The target was an HPt domain-containing protein from Chloroflexota.

Target sequence: MTQSYADKDSTTLPIWDRAAALRRLDGDEALLSELMDMLLNQIEEGIAHFAEAIERGDARGVEQTAHSLKGASASLGAERFRQCAFHLEQIGRSGDLSDAANALAKLREEAHLLRQAFRS

Starting nanobody, numbered sequentially along its chain: QVQLVESGGGLVQAGGSLRLSCAASGFTGRILTMAWYRQAPGKEREWVAAILARRGLARYADSVKGRFTISRDNAKNTVYLQMNSLKPEDTAVYYCNVIEWDDDGALERYWGQGTQVTVSA

Here is the predicted structure of the unmutated complex.
């Protein structure tokens, strides 16, 4: 049985560090809400792009998509997701996509958890 | 190259009005919000007002609510601050601020050089 990503993160990092994100935005809660909606939409589009790139063996496409999501998630307090995006970036940079499907599955689960944390 | 150019500052008597403008150019990504901050001598820079670029939602610091109005020109990436019923405590350098998602997916914050507003008693 594959261990859930929630179990992995219960030891060190929150699913979403809302306080850190809000501090970077000088306390503007309306802006934070809009940016999180945009991030979550970008993540869903990115997941589709990853699936297509992996299917075609397009390592450069995997790297570029991951790089974009890494930057956006770092900005908004989503360090667990950022780490998943970074892992896919490294896979794409290496040119060897053998582990890409498994890394994408982990990223999808973390994206789901992030969406739940934002909606709660 | 990103540029923010503020204008409209000056000297005005208490009770008077000024309108500040900030023209934003050179962005390669998506502008998310445009805002005004101010800094009085010896004080930290403080947030005054902000407007979400797409939805037009405006927000204000309590100290300026009802006196200041932020607005933007959708076609020109220009934000305005209409300042009415000005008080000596509004004296400060006013800075334009923009937040952008750039082409690399990063959240970037940019500042103008500021425009002086001086309100005399």
């Amino acid at each position: 049985m594959t261990q859930s990503y929630a179990d992995k993160d219960s030891t060190t990092l929150p699913i979403w560090d809302r306080a850190a994100a809000l501090r970077r935005l000088d306390g503007d809660e309306a802006l934070l809400s809009e940016l999180m909606d945009m991030l979550l939409n970008q993540i869903e589009e990115g997941i589709a792009h990853f699936a297509e790139a992996i299917e075609r063996g397009d390592a450069r496409g995997v790297e570029q998509t991951a790089h974009s999501l890494k930057g956006a998630s770092a900005s908004l307090g989503a360090e667990r997701f950022r780490q998943c995006a970074f892992h896919l970036e490294q896979i794409g940079r290496s040119g060897d996509l053998s582990d890409a499907a498994n890394a994408l599955a982990k990223l999808r689960e973390e994206a789901h958890l992030l969406r739940q944390a934002f909606r709660s | 190259q990103v540029q923010l150019v503020e204008s409209g500052g000056g000297l005005v008597q208490a009770g008077g009005s000024l309108r500040l403008s900030c023209a934003a150019s050179g962005f390669t990504g998506r502008i998310l919000t445009m805002a005004w901050y101010r800094q009085a001598p010896g004080k930290e820079r403080e947030w005054v007002a902000a407007i979400l670029a797409r939805r037009g939602l405006a927000r204000y610091a309590d100290s300026v609510k009802g006196r200041f109005t932020i607005s933007r020109d959708n076609a020109k990436n220009t934000v305005y601050l209409q300042m009415n019923s000005l008080k000596p405590e509004d004296t400060a350098v006013y800075y334009c601020n923009v937040i952008e998602w750039d082409d690399d997916g990063a959240l970037e914050r940019y500042w103008g050089q500021g425009t002086q507003v001086t309100v005399s008693a």

Every structure and binding outcome here came from computation, with nothing measured.

The first trial swapped R to K at position 30 and R to V at position 59, and binding was expected to fall sharply from the starting design's. The binder's R30, in CDR1, had rested against target M38, and R59, in CDR2, against target A30. The variant could not be docked reliably, so the damage could not be traced to either swap.

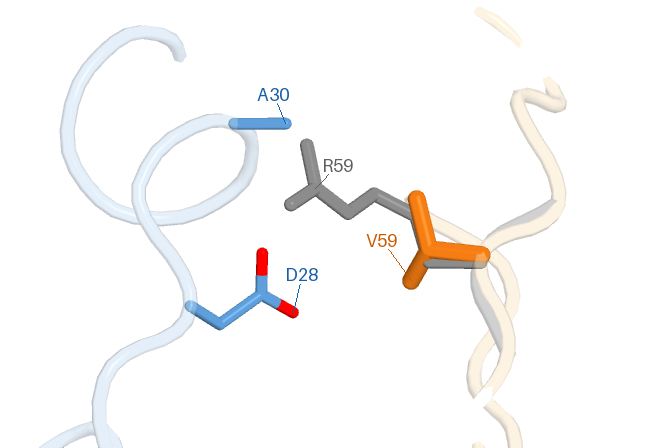
R to V at position 59, overlaid on the earlier pose near target D28 and A30, with the old side chain gray, the new one orange and target residues blue. In every panel, a dashed line is a polar contact in that particular model; a bond that most other predictions lack is treated as absent in the text.

With R to Y at position 59 and L to D at position 107, the binder was predicted to bind far more weakly than the incumbent, still the starting design. No dependable pose emerged. L107, in CDR3, had lain against target L35 and S75, a partly greasy spot where burying a carboxylate would probably be costly.

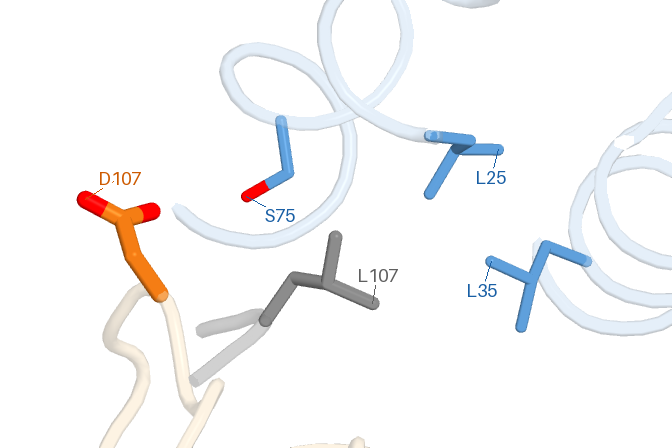
L to D at position 107, overlaid on the earlier pose beside target L25, L35 and S75.

Swapping L to F at position 32 and G to F at position 105 loosened the modelled hold on the target. The binder's L32 had touched target L35 and M38, while G105 had made a main-chain hydrogen bond with target A72. Either ring might have crowded its site, but the pose was too uncertain to tell.

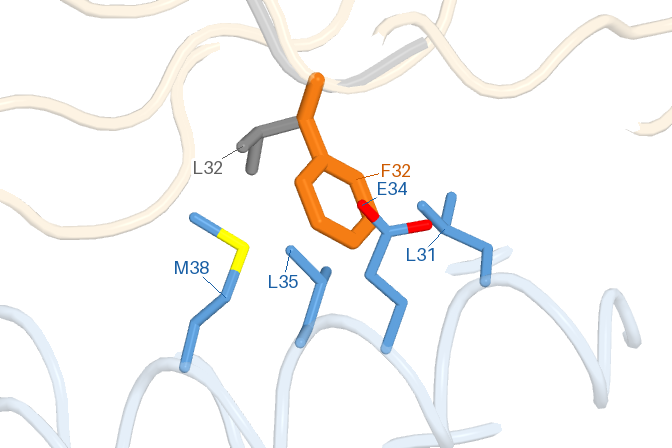
L to F at position 32, overlaid on the earlier pose near target L31, E34, L35 and M38.

Next came G to P at position 105 and L to E at position 107, with a large predicted impairment and again no trustworthy pose. Proline restricts the backbone and lacks an amide hydrogen, which could have disrupted the bond to target A72. The glutamate, like the earlier aspartate, replaced a hydrophobic contact with a charge.

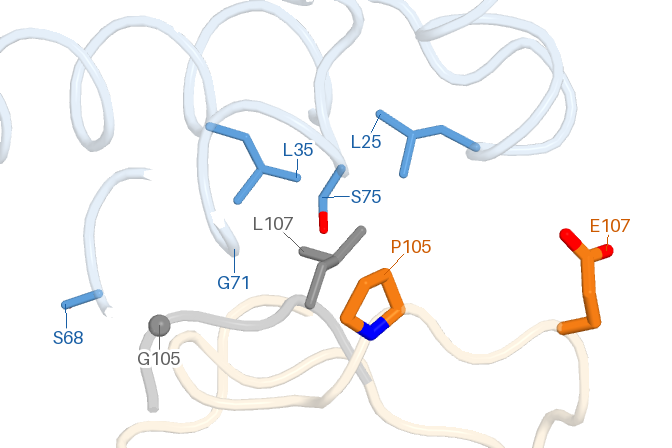
L to E at position 107 and G to P at position 105, overlaid on the earlier pose with target L25, L35, S68, G71 and S75.

The pairing of I to Y at position 99 with G to R at position 105 placed above the incumbent in predicted binding, and replaced it. In CDR3, I99 had only grazed target L25 and L31; the larger tyrosine settled against both and hydrogen-bonded to the backbone of target R24. R105 gave up the bond to target A72 and found no lasting partner, although the binder's A106 now met A72 and its D103 made a backbone hydrogen bond with target S68. Filling the space beside the leucines was the likelier benefit, though neither swap was tested alone.

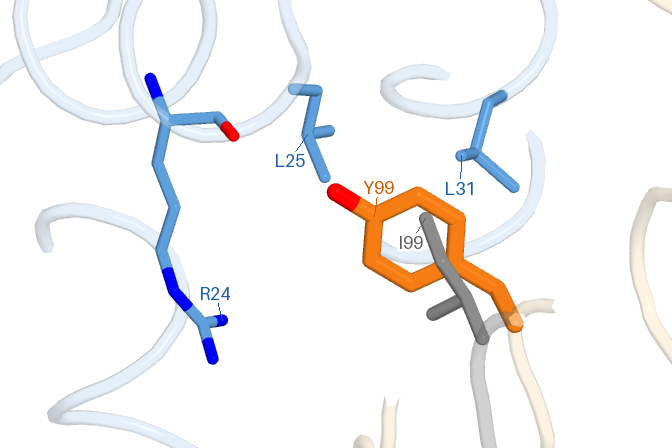
I to Y at position 99, with target R24, L25 and L31.

A variant carrying W to M at position 101, D to N at position 104 and L to Y at position 107 showed a large predicted affinity loss. The binder's W101 had spanned target L35, M38, A72 and L76, with L107 also against L35, whereas D104 had only skimmed target S68. No reliable complex was obtained, but disturbing both hydrophobic anchors was a plausible cause.

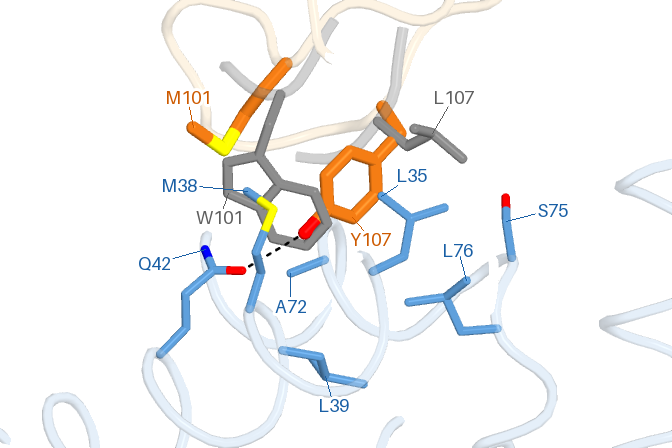
L to Y at position 107 and W to M at position 101, with target L35, M38, L39, Q42, A72, S75 and L76.

After swaps of L to N at position 52, Y to N at position 99 and D to M at position 104, binding was expected to decrease. The binder's N52 and N99 hydrogen-bonded to target D28 and D26 respectively, but surrendered the old contacts with target L25, A30 and L31. M104 engaged nothing consistently. Polar bonds, which compete with water, seemed a poor exchange for covering hydrophobic surface.

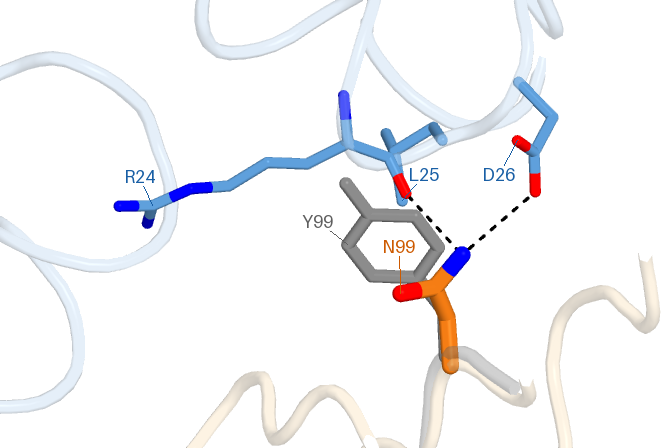
Y to N at position 99, with the old binder overlaid on the new pose near target R24, L25 and D26.

The following trial combined T to L at position 33, L to F at position 57 and D to N at position 104, and was predicted to bind much more weakly. L33 still met target L31, while F57 and N104 only brushed target E34 and H67. The binder shifted, however, pulling its L32 off target L31 and L35 and its L52 off L31. The added bulk may have unseated it.

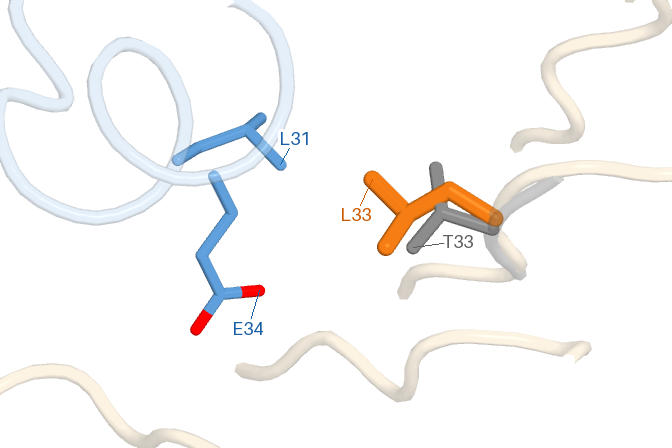
T to L at position 33, with the old binder overlaid on the new pose near target L31 and E34.

With E to A at position 100 and L to I at position 107, the modelled grip was far weaker. Neither residue at 100 engaged the target consistently. I107 kept target L35 and traded S75 for L76, while the binder's W101 lost L76 and its L32 lost target L31. These modest changes did not readily explain so large a drop.

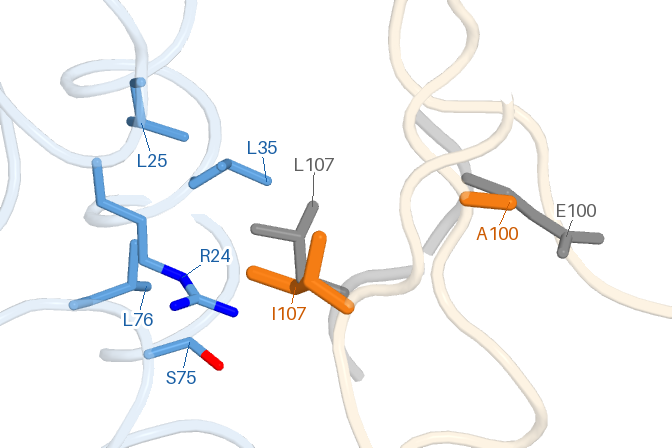
L to I at position 107 and E to A at position 100, with target R24, L25, L35, S75 and L76.

CDR2 then received R to T at position 54, L to V at position 57 and R to K at position 59, bringing severe predicted impairment and no dependable pose. In the incumbent, R54 had formed a salt bridge with target E34 and R59 another with target D28, while L57 had been peripheral. Threonine could not supply the charge, and lysine may have been a poor substitute for arginine's broad guanidinium group.

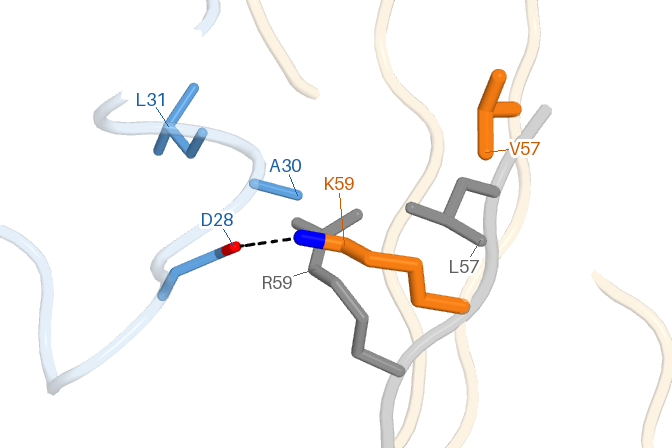
R to K at position 59 and L to V at position 57, with target D28, A30 and L31.

Swapping L to V at position 32 and A to V at position 106 put predicted binding above the incumbent's, and both were kept. V32 retained target L35 and M38 but released L31, and V106 touched target A72 as the alanine had. The binder's L52 regained a contact with target E34, while Y99 lost its hydrogen bond. A subtly better fit was possible, but the contacts gave no clear reason.

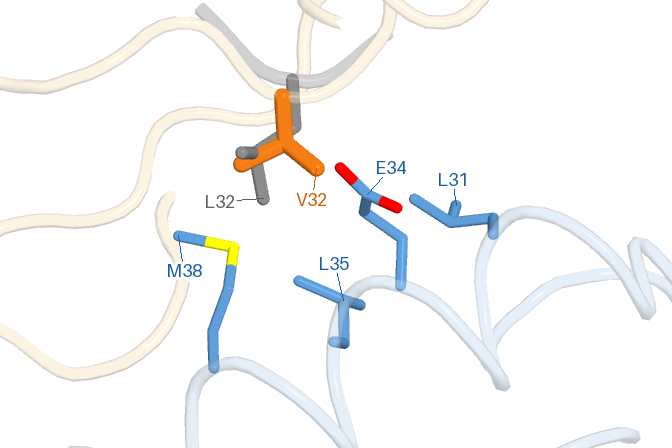
L to V at position 32, with target L31, E34, L35 and M38.

The variant with R to P at position 30, A to V at position 53 and R to N at position 105 gave a predicted affinity gain and became the incumbent. Neither P30 nor V53 held a contact with the target. Where the arginine had been idle, N105 hydrogen-bonded to target Q42 and to the side chain and backbone of S68, and restored the main-chain bond with A72. The binder's D104 also bonded to target H67, and Y99 recovered its bond to R24, although W101 lost some reach. A short amide apparently suited this polar patch, though the gain belonged to the swaps jointly.

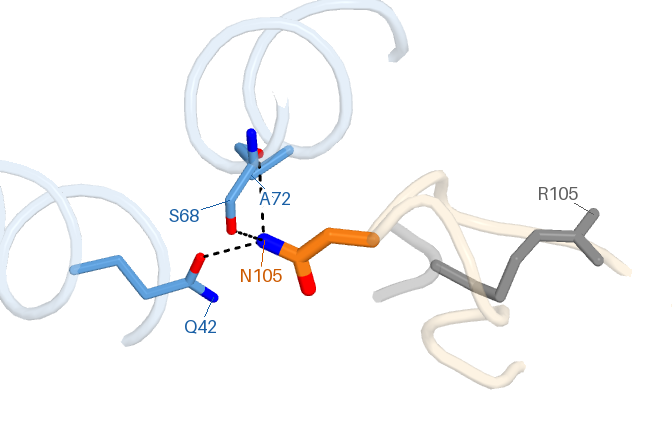
R to N at position 105, with target Q42, S68 and A72.

Once R to K at position 55, D to Y at position 104 and V to D at position 106 were introduced, binding was expected to weaken. K55 preserved the salt bridge to target E34, but Y104 lost the hydrogen bond to target H67, and D106 scarcely reached target G71, where the valine had rested. Those losses probably outweighed the wider contact that the binder's W101 regained.

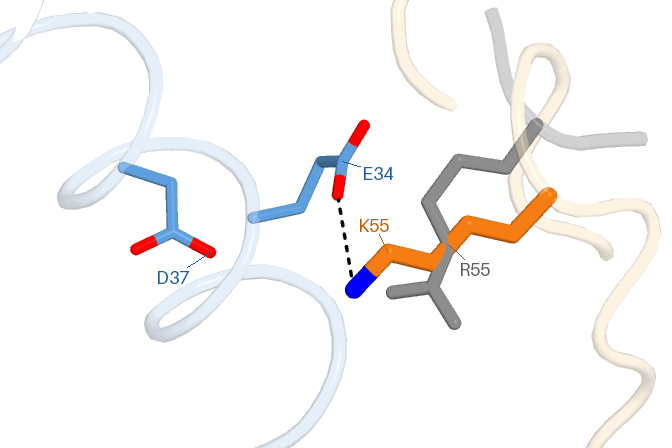
R to K at position 55, with target E34 and D37.

A binder with L to Y at position 52 and Y to L at position 99 was predicted to bind far more weakly. Y52 stayed against target L31 and hydrogen-bonded to D28, but left E34. L99 lost the bond to target R24 and only skimmed L25 and L31, much like the original isoleucine, suggesting that this site needed a ring's reach. The binder's V32 also came away from target L35 and M38.

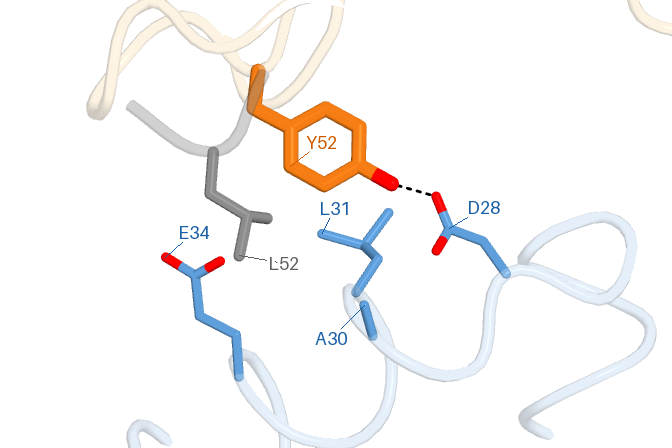
L to Y at position 52, with target D28, A30, L31 and E34.

Swapping T to Q at position 33 and W to F at position 101 tightened the modelled hold, and this design took over. Q33 kept the contact with target L31 and added a hydrogen bond to D28, a plausible fit where hydrophobic and acidic surfaces meet. F101 still covered target L35 and M38, though no longer A72. The binder's Y37 and Y99 lost their hydrogen bonds to target D26 and R24, so those bonds appeared dispensable.

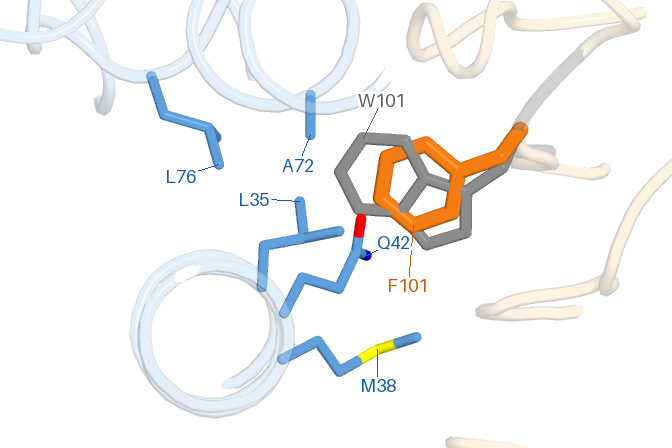
W to F at position 101, with target L35, M38, Q42, A72 and L76.

The binder was then changed by L to F at position 52, Y to W at position 99 and V to L at position 106, with essentially no net effect on predicted binding, so the incumbent stayed. F52 added target A30 to L31 and E34, W99 still covered target L25 and L31, and L106 still met target G71. The binder's Q33 lost its bond to target D28, so gains and losses may have cancelled.

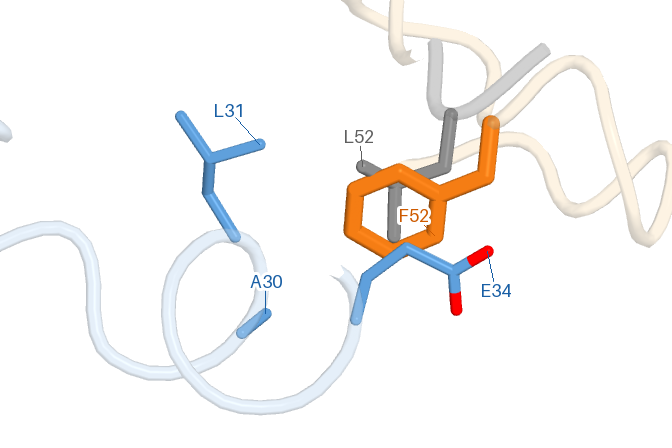
L to F at position 52, with target A30, L31 and E34.

The best design overall carried P30, V32, Q33, V53, Y99, F101, N105 and V106. It had a confidently modelled interface and was predicted to bind far better than the start.

Final sequence: QVQLVESGGGLVQAGGSLRLSCAASGFTGPIVQMAWYRQAPGKEREWVAAILVRRGLARYADSVKGRFTISRDNAKNTVYLQMNSLKPEDTAVYYCNVYEFDDDNVLERYWGQGTQVTVSA

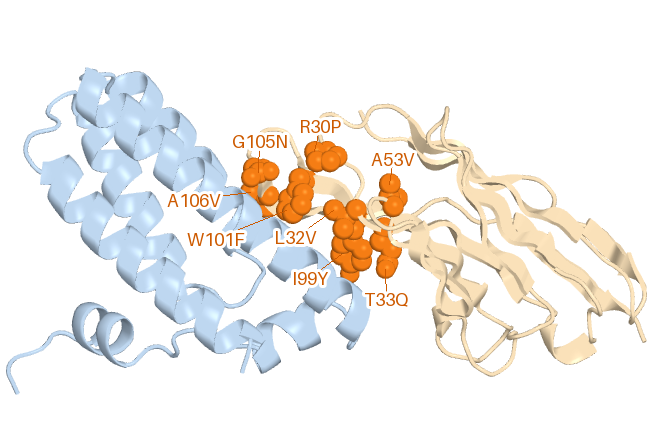
The final complex, with the target pale blue, the binder pale orange and side chains differing from the start as orange spheres.

Since swaps always came in groups, the preferences at single positions remained inferences. The predictions favored hydrophobic cover for target L25, L31, L35 and M38: an aromatic ring at binder positions 99 and 101, a compact valine at 32, and leucine at 52 and 107, with phenylalanine apparently tolerated at 52. Around that core they favored arginines at binder 54, 59 and 109, facing target E34, D28 and D26, and glutamine at 33 reaching D28. Toward target Q42, H67, S68 and G71, they favored aspartate at binder 104, asparagine at 105 and a nonpolar residue at 106.

The changes to avoid were those that recurred in designs predicted to be weaker: replacing the binder's L107, R59 or D104, putting a hydrogen-bonding side chain at 52, and giving up the ring at 99.